# Designing a minibinder against the p14-like subunit of ribonuclease P

The target is the ribonuclease P protein subunit p14-like from *Hydra vulgaris*, possibly a single domain of it.

Target sequence: MGKKKNVDNSITLLVHLELEDATQLTQFEYECAILSALESLHGQIGSAINFDIESYDQSFAKLTLNKSDMIKFWSALSLYGYYEGKRCAFRVAYDCQKINH

Starting binder, 80 residues: QAFFDIEEILYKIFGYSKNEVKKIEKYLKIEEYEVNSADDAINIHEQLFEKYEYKSKQIYIDISLEDGKYKIFFVAILKQ

Predicted complex (target, then binder):
Amino acid sequence: MGKKKNVDNSITLLVHLELEDATQLTQFEYECAILSALESLHGQIGSAINFDIESYDQSFAKLTLNKSDMIKFWSALSLYGYYEGKRCAFRVAYDCQKINH
Amino acid sequence: QAFFDIEEILYKIFGYSKNEVKKIEKYLKIEEYEVNSADDAINIHEQLFEKYEYKSKQIYIDISLEDGKYKIFFVAILKQ
């Protein structure tokens, strides 16, 4: 009675946000910055991408989303350059060995 | 410069210590690209992830826009 296929359609990214003045955002502000980045590059299609914040600490987060959305998500964050008038940079990484076990 | 970003990526983003960096240096892969459009940059991003996803322990990709050019910076730690 086991599944033939475990869910492999999700991916977890490590996402760090750096601001020019080293301001630390609340989790809510961090999520707003992500939504702004997605809309900025992809419009409503980007802002409709679902993601979960698995953990958040000092502008580092683990974000889980559908793997089919990963390229749009990752590219939008990378290209996002300003948050509320300040220079910012999302730094995105993927740990290939931490697949569900 | 790209090398400044390497130490930050290894220590801060990937989380290696100095001793651990010595062990993984020979598995370090760095690629850089410059293209003229966002669509080309996104395509390179997809190609790099496809090529390296199952060969790597960790992947970092940055896409930036500077002076009308899209620059892609890729760093991975390859599996042994």
């Amino acid at each position: 009675m086991g599944k033939k296929k475990n869910v492999d359609n999700s991916i977890t990214l490590l996402v760090h946000l750096e601001l020019e003045d080293a301001t630390q955002l609340t989790q809510f502000e961090y999520e707003c910055a992500i939504l702004s980045a997605l809309e900025s590059l992809h419009g409503q299609i980007g802002s409709a991408i679902n993601f979960d914040i698995e953990s958040y600490d000092q502008s580092f987060a683990k974000l889980t989303l559908n793997k089919s959305d990963m390229i749009k998500f990752w590219s939008a964050l990378s290209l996002y350059g300003y948050y509320e008038g300040k220079r910012c940079a999302f730094r995105v990484a993927y740990d290939c060995q931490k697949i569900n076990h | 410069q790209a090398f400044f970003d390497i130490e930050e990526i290894l220590y801060k983003i990937f989380g290696y210590s100095k001793n651990e960096v010595k062990k993984i240096e020979k598995y370090l892969k760095i690629e850089e690209y410059e293209v003229n459009s966002a669509d080309d940059a996104i395509n390179i991003h997809e190609q790099l992830f496809e090529k390296y996803e199952y060969k790597s322990k960790q992947i970092y990709i940055d896409i930036s826009l500077e002076d009308g050019k899209y620059k892609i910076f890729f760093v991975a730690i390859l599996k042994q």

Every structure and every outcome below was computed, with predicted complexes scored at the binding interface, and none of it was measured.

## Helix 3 and helix 1 of the binder

The first design carried His45→Leu, in helix 3 of the binder. It scored below the starting design, which therefore stayed the running best. His45 had lain against the target's Ile71 and Trp74, and Leu45 touched the same two residues. Nearby, the binder's Phe49 picked up Ile71 and Glu53 gained contact with Tyr94, including a hydrogen bond. Against that, the binder's Tyr60 lost its hydrogen bond to Arg91, and Ile63 lost its contact with Ser75. These mixed changes do not clearly account for the drop.

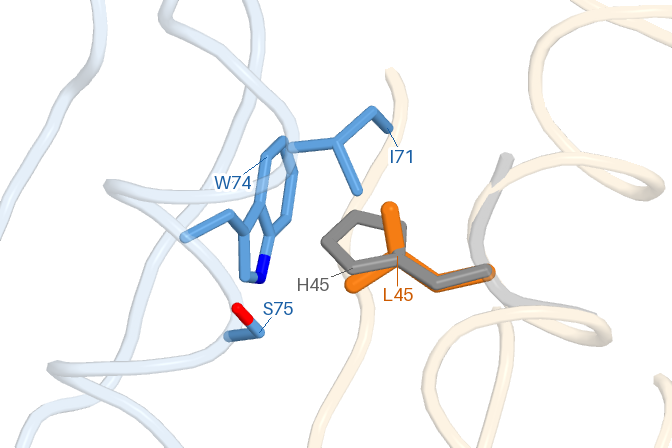
His45→Leu beside the target's Ile71, Trp74 and Ser75, with the old side chain in gray, the new one in orange and the target's residues in blue. The close-ups each come from a single predicted structure, whose polar contacts are dashed; a bond that most other predictions lack is treated as absent in the text.

Next came a pair of substitutions: Asp5→Glu, in the loop at the start of the binder, and Lys12→Pro, in helix 1. The pair scored far below the running best and was dropped. Residue 5 had no steady contact with the target before or after. Lys12 had formed a salt bridge with the target's Glu18 and rested on His16 and Phe60, whereas Pro12 kept only a faint touch on Phe60. Proline fits poorly inside a helix, which may have contributed, but this design alone could not separate the two substitutions.

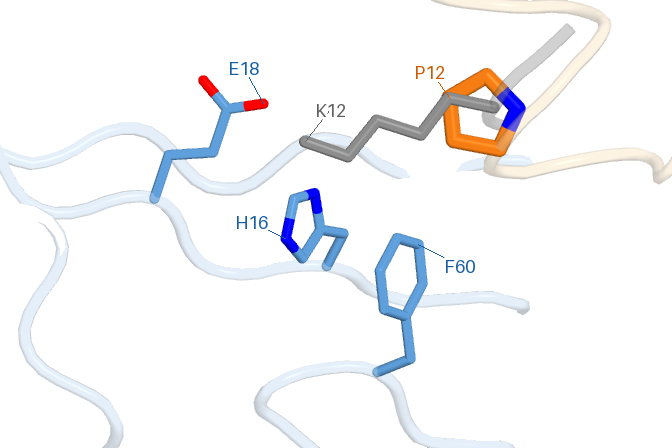
Lys12→Pro near the target's His16, Glu18 and Phe60.

## Strand 2 and the helices beside it

Tyr60→Trp changed a residue in strand 2 of the binder. The result was far below the running best, so Tyr60 remained. Tyr60 had stacked its bulk against the target's Arg91 and hydrogen-bonded to it. Trp60 gave up both interactions and sat against Ala93 instead, while the binder's His45 gained a hydrogen bond to Ser75. Losing the partnership with Arg91 probably cost more than the new contacts returned.

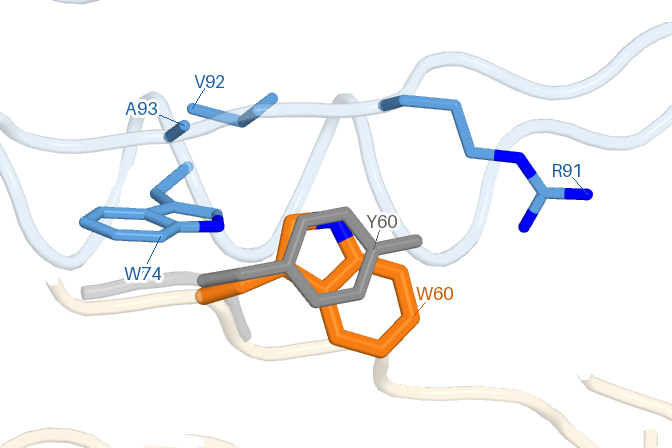
Tyr60→Trp with the target's Trp74, Arg91, Val92 and Ala93.

In helix 3, the substitution was Phe49→Arg. This design, too, landed far below the running best and was not kept. Phe49 had filled a largely greasy site formed by the target's Ile11, Met70, Trp74 and Tyr94. The model could not place Arg49 reliably, so no contacts can be assigned to it. A charged side chain is likely a poor substitute for an aromatic ring in such surroundings.

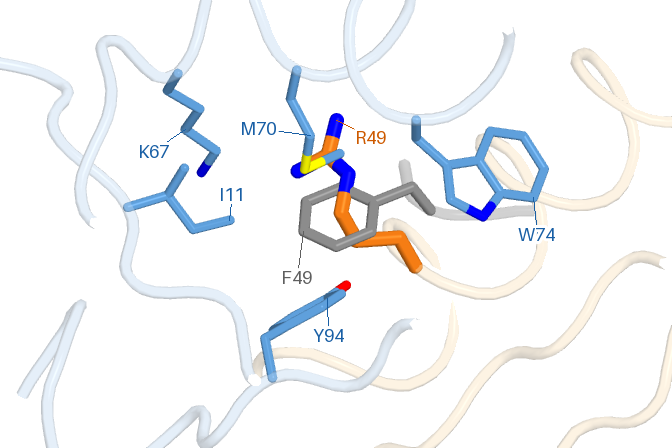
Phe49→Arg with the target's Ile11, Lys67, Met70, Trp74 and Tyr94.

Ile9→Gln swapped a greasy residue in helix 1 for a polar one. It scored far below the running best, leaving Ile9 in place. Ile9 had no steady contact with the target, and Gln9 only grazed Arg91. The larger shifts were elsewhere in the binder: Ile13 reached Ala93 and His45 hydrogen-bonded to Ser75, but Tyr60 lost both its packing and its hydrogen bond with Arg91. That last loss may be part of the cost, though the contacts do not show how residue 9 caused it.

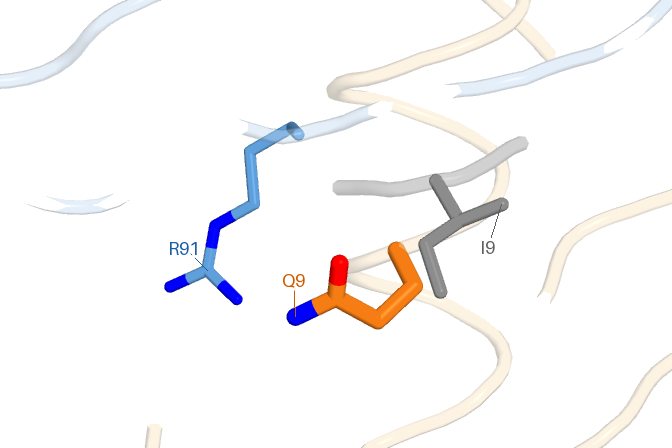
Ile9→Gln near the target's Arg91.

Back in strand 2, Ile59→Leu was about as mild as a substitution can be. Even so, the score fell far below the running best, and Ile59 stayed. Both side chains lay against the target's Cys96, both residues kept the backbone-to-backbone hydrogen bond with Tyr94, and Leu59 even added packing on Tyr94. Elsewhere, the binder's Phe49 lost Trp74 and Tyr60 lost its hydrogen bond to Arg91. Those losses point the same way as the score, but they do not fully explain so large a drop.

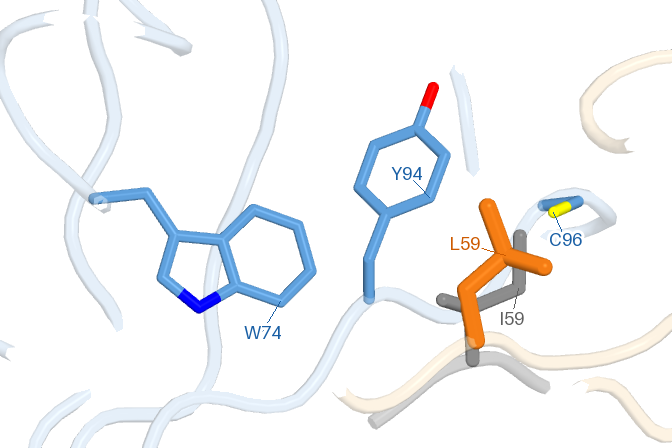
Ile59→Leu with the target's Trp74, Tyr94 and Cys96.

## Helix 1 and the loop before it

Lys12→Ile returned to helix 1, this time as a single substitution. It scored about level with the running best and was not carried forward. Ile12 still lay on the target's His16, but it lost contact with Phe60 and, having no charge, could not keep the salt bridge with Glu18. The binder's Phe14 gained contact with the target's Leu14, which may have helped balance the loss.

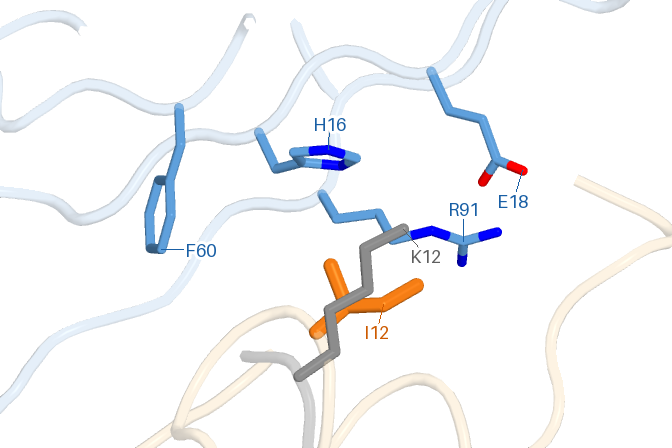
Lys12→Ile near the target's His16, Glu18, Phe60 and Arg91.

One position along, Ile13→His was tested. The outcome was far below the running best, so Ile13 was retained. Ile13 had packed on the target's Phe60 and Arg91. His13 held on to Arg91 and reached Ala93, but lost Phe60. The binder's Asp62 also formed a salt bridge with Arg91, yet the score still fell. Histidine is more polar than isoleucine, and that probably suited the contact with Phe60 less well.

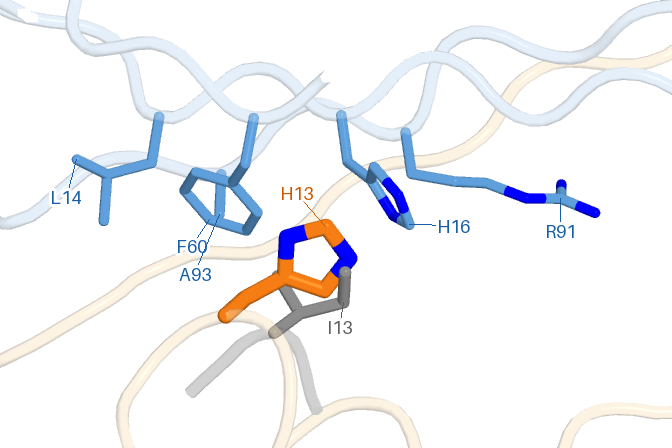
Ile13→His with the target's Leu14, His16, Phe60, Arg91 and Ala93.

Asp5→Glu then appeared on its own, in the loop before helix 1. Its score was about level with the running best, and Asp5 stayed. Neither side chain made steady contact with the target, and both carry a negative charge, so a small effect is unsurprising. This also sheds light on the earlier pair: since Glu5 alone changed little, most of that large drop likely came from Pro12.

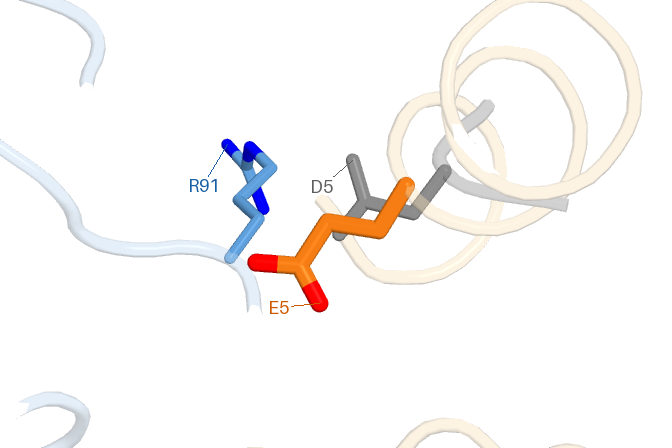
Asp5→Glu near the target's Arg91.

## Strand 2 near Asp95 and Cys96

Two substitutions came together here: Glu46→Ser in helix 3 and Ile59→Glu in strand 2. The design scored far below the running best, and neither was kept. Glu46 had lain against the target's Ile71; Ile59 had packed on Cys96 and shared a backbone-to-backbone hydrogen bond with Tyr94. Neither new side chain could be placed with confidence. Putting a charge where Ile59 had been is a plausible source of trouble, but the pair does not show how the cost was divided.

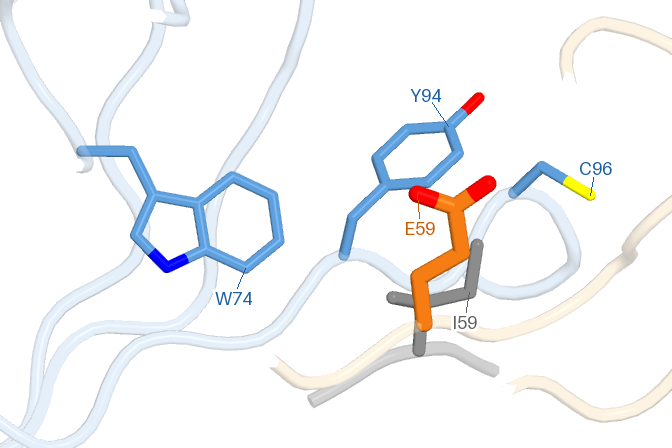
Ile59→Glu with the target's Trp74, Tyr94 and Cys96.

Gln58→Glu changed the neighboring strand residue. This scored far below the running best, and Gln58 stayed for the moment. Gln58 had rested on the target's Asp95. Glu58 placed a second negative charge close to that aspartate, and repulsion between them is the likely problem. New contacts from the binder's Phe3 to Ala89 and from Ile13 to His16 did not make up for it.

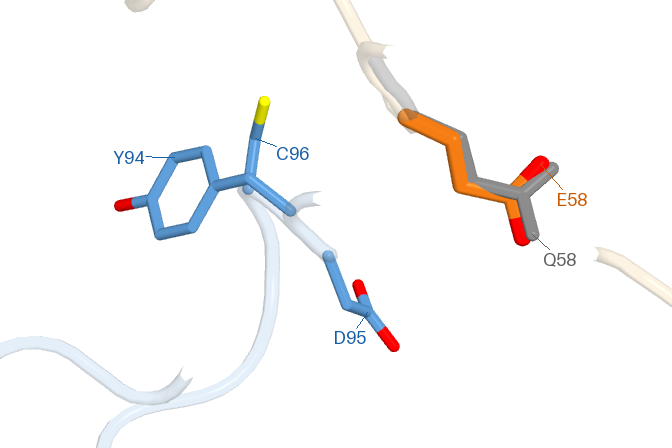
Gln58→Glu with the target's Tyr94, Asp95 and Cys96.

The same position was then changed by Gln58→Pro. It scored above the running best and replaced it, so Pro58 was carried into every later design. Pro58 packed on the target's Cys96 rather than Asp95. Beside it, the binder's Lys57 gave up a backbone-to-backbone hydrogen bond with Cys96 but gained packing and a salt bridge with Asp95. Ile13 also reached His16, while Ile59 lost Cys96. The new pairing of opposite charges may account for part of the gain.

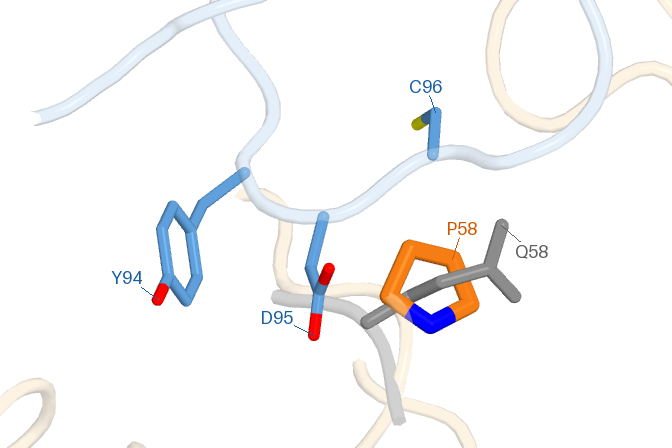
Gln58→Pro with the target's Tyr94, Asp95 and Cys96.

## Helix 3 and the end of helix 1

Glu46→Asn was made in helix 3. The score came out below the running best, and Glu46 remained. Both residues touched the target's Ile71, so the local contact hardly explains the result. Farther off, the binder's Gln1 gained Ala89 and Lys57 gained a hydrogen bond to Gln97, but Asp62 and the backbone of Ile63 each lost a hydrogen bond to Ser78. Those two losses may have outweighed the gains.

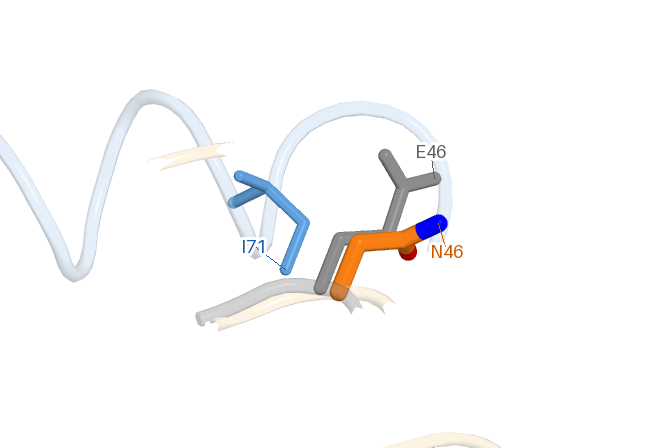
Glu46→Asn beside the target's Ile71.

At the end of helix 1, Phe14→Leu was combined with Gly15→Ser in the loop that follows. Together they scored far below the running best, and both original residues stayed. Phe14 had been packing on the target's Cys96, with Gly15 only skimming Lys98. Neither replacement could be placed reliably. Leucine is smaller than phenylalanine and lacks its ring, which may have weakened the contact, but the drop cannot be assigned to either substitution.

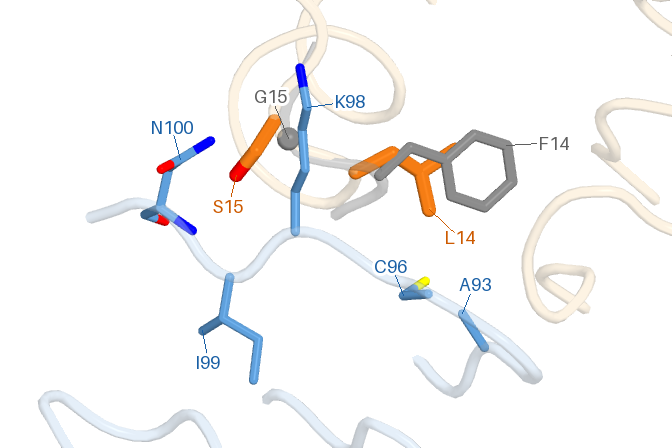
Phe14→Leu and Gly15→Ser, laid onto the earlier design's pose, near the target's Ala93, Cys96, Lys98, Ile99 and Asn100.

## Strand 2 and the N-terminal loop

Lys57→Leu replaced the strand residue next to Pro58. It scored below the running best, so Lys57 was kept. Lys57 had packed on the target's Asp95 and Gln97 and formed a salt bridge with Asp95. Leu57 still touched Asp95 but lost Gln97. With no charge to offer, it also lost the salt bridge, a likely reason for the lower score.

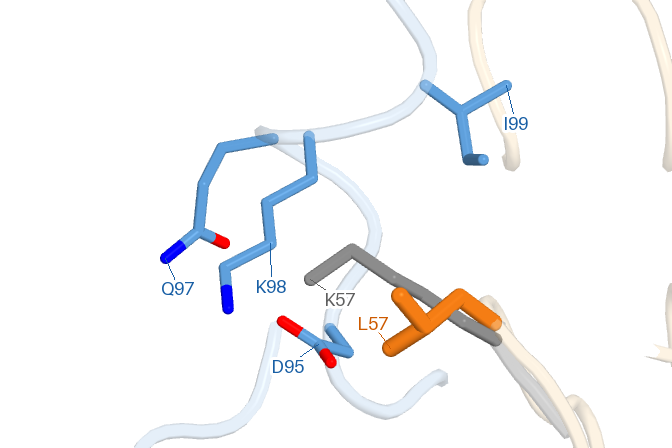
Lys57→Leu with the target's Asp95, Gln97, Lys98 and Ile99.

Phe4→Leu changed the loop at the start of the binder. This design scored above the running best and took its place, so Leu4 joined Pro58 in what followed. Phe4 had made no steady contact with the target, while Leu4 packed on Arg91. Around it, the backbone of the binder's Ala2 hydrogen-bonded to Arg91, Asp62 formed a salt bridge with the same arginine, and Ile63 gained Ser78. This richer set of contacts around Arg91 probably contributed.

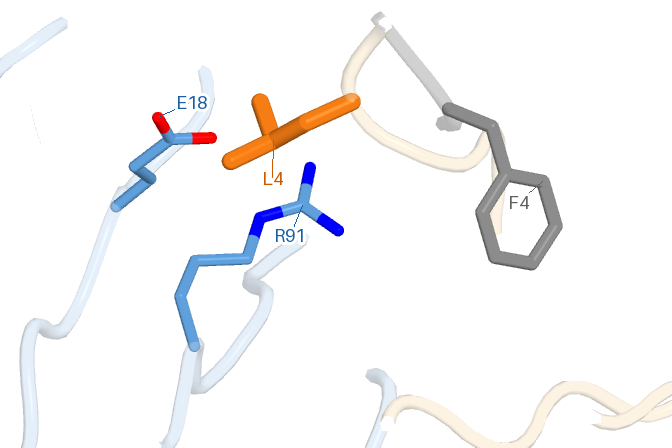
Phe4→Leu near the target's Glu18 and Arg91.

## Helix 3 against Ile71, Trp74 and Ser75

Glu32→Arg, in strand 1, was paired with His45→Leu, in helix 3. The pair scored above the running best, and both substitutions were carried forward. Residue 32 made no steady contact with the target in either form. Leu45 kept the target's Ile71 and Trp74 and added Ser75, while the binder's Tyr60 lost Val92. His45→Leu alone had scored below the starting design, but that was before Pro58 and Leu4 were present. The gain could therefore reflect the new background, Arg32 or both.

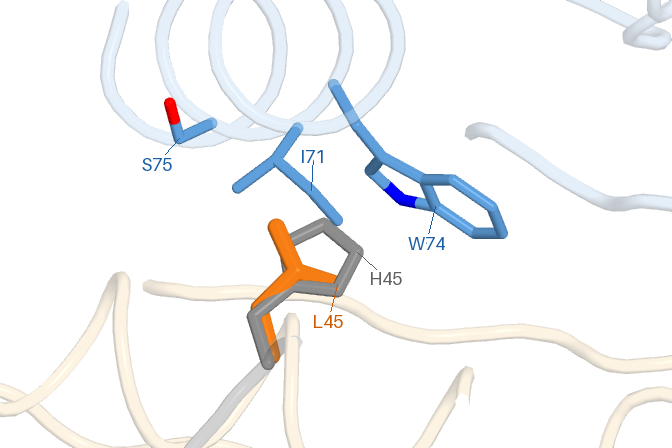
His45→Leu with the target's Ile71, Trp74 and Ser75.

Leu45→Ile followed at the same position. It scored far below the running best, so Leu45 was retained. Ile45 still touched the target's Ser75 but lost both Ile71 and Trp74, and the binder's Ile13 lost His16. The two side chains are equally greasy, so the difference probably lies in shape: isoleucine branches closer to the backbone.

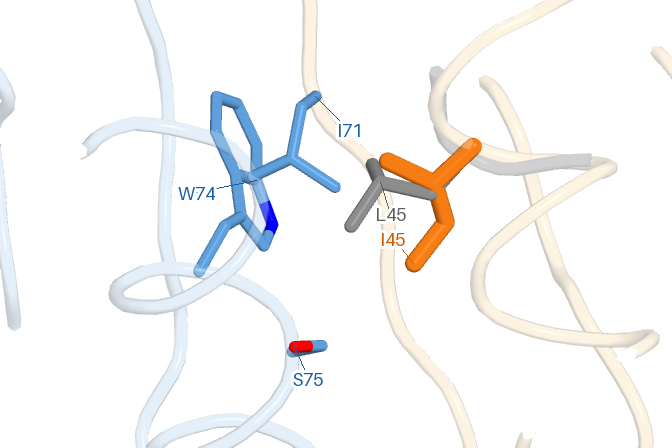
Leu45→Ile with the target's Ile71, Trp74 and Ser75.

The best design overall was thus the one carrying Gln58→Pro, Phe4→Leu, Glu32→Arg and His45→Leu. It scored far above the starting design, and its interface was predicted with confidence.

Final binder: QAFLDIEEILYKIFGYSKNEVKKIEKYLKIERYEVNSADDAINILEQLFEKYEYKSKPIYIDISLEDGKYKIFFVAILKQ

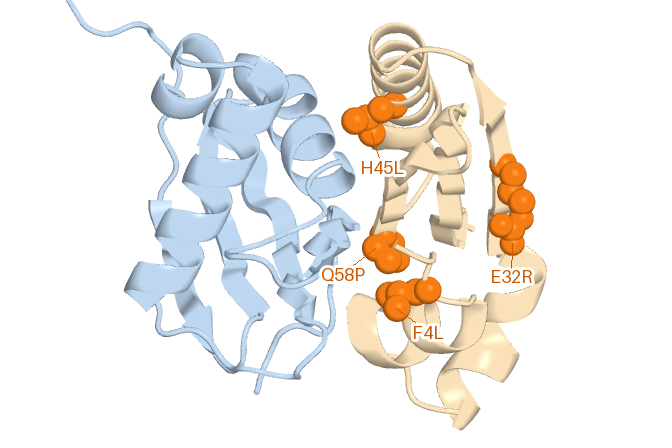
The whole final complex, with the target in pale blue, the binder in pale orange and the side chains that differ from the start as orange spheres.

## What this target wants from a binder

The predictions favored a greasy face on helix 3. Phe49 packed on the target's Ile11, Met70, Trp74 and Tyr94, and arginine there scored far lower. Leu45 served well against Ile71, Trp74 and Ser75 in the final setting, where isoleucine did not, though leucine's benefit appeared to depend on the rest of the binder. Glu46 was also worth keeping, since asparagine scored lower.

On strand 2, the predictions favored isoleucine at position 59, tyrosine at 60 against Arg91, and lysine at 57 to pair with Asp95. Proline suited position 58, whereas glutamate there put like charges together. Ile61, against Trp74, and Ile63, against Ser75, Ser78 and Leu79, completed this face but were never varied.

Helix 1 called for isoleucine at positions 9 and 13. Position 12 accepted either lysine or isoleucine, but proline there is best avoided. Phe14 and Gly15 are safest left together, because only their joint replacement was tested. In the loop before the helix, leucine at position 4 was favored beside Arg91, while position 5 mattered little.

In short, the predictions favored well-shaped greasy side chains around Trp74, a positive charge facing Asp95 and close packing around Arg91. They disfavored polar or charged replacements in the greasy contacts and negative charge beside Asp95. Even small changes of shape could be costly, so each is worth testing in the context of the whole binder.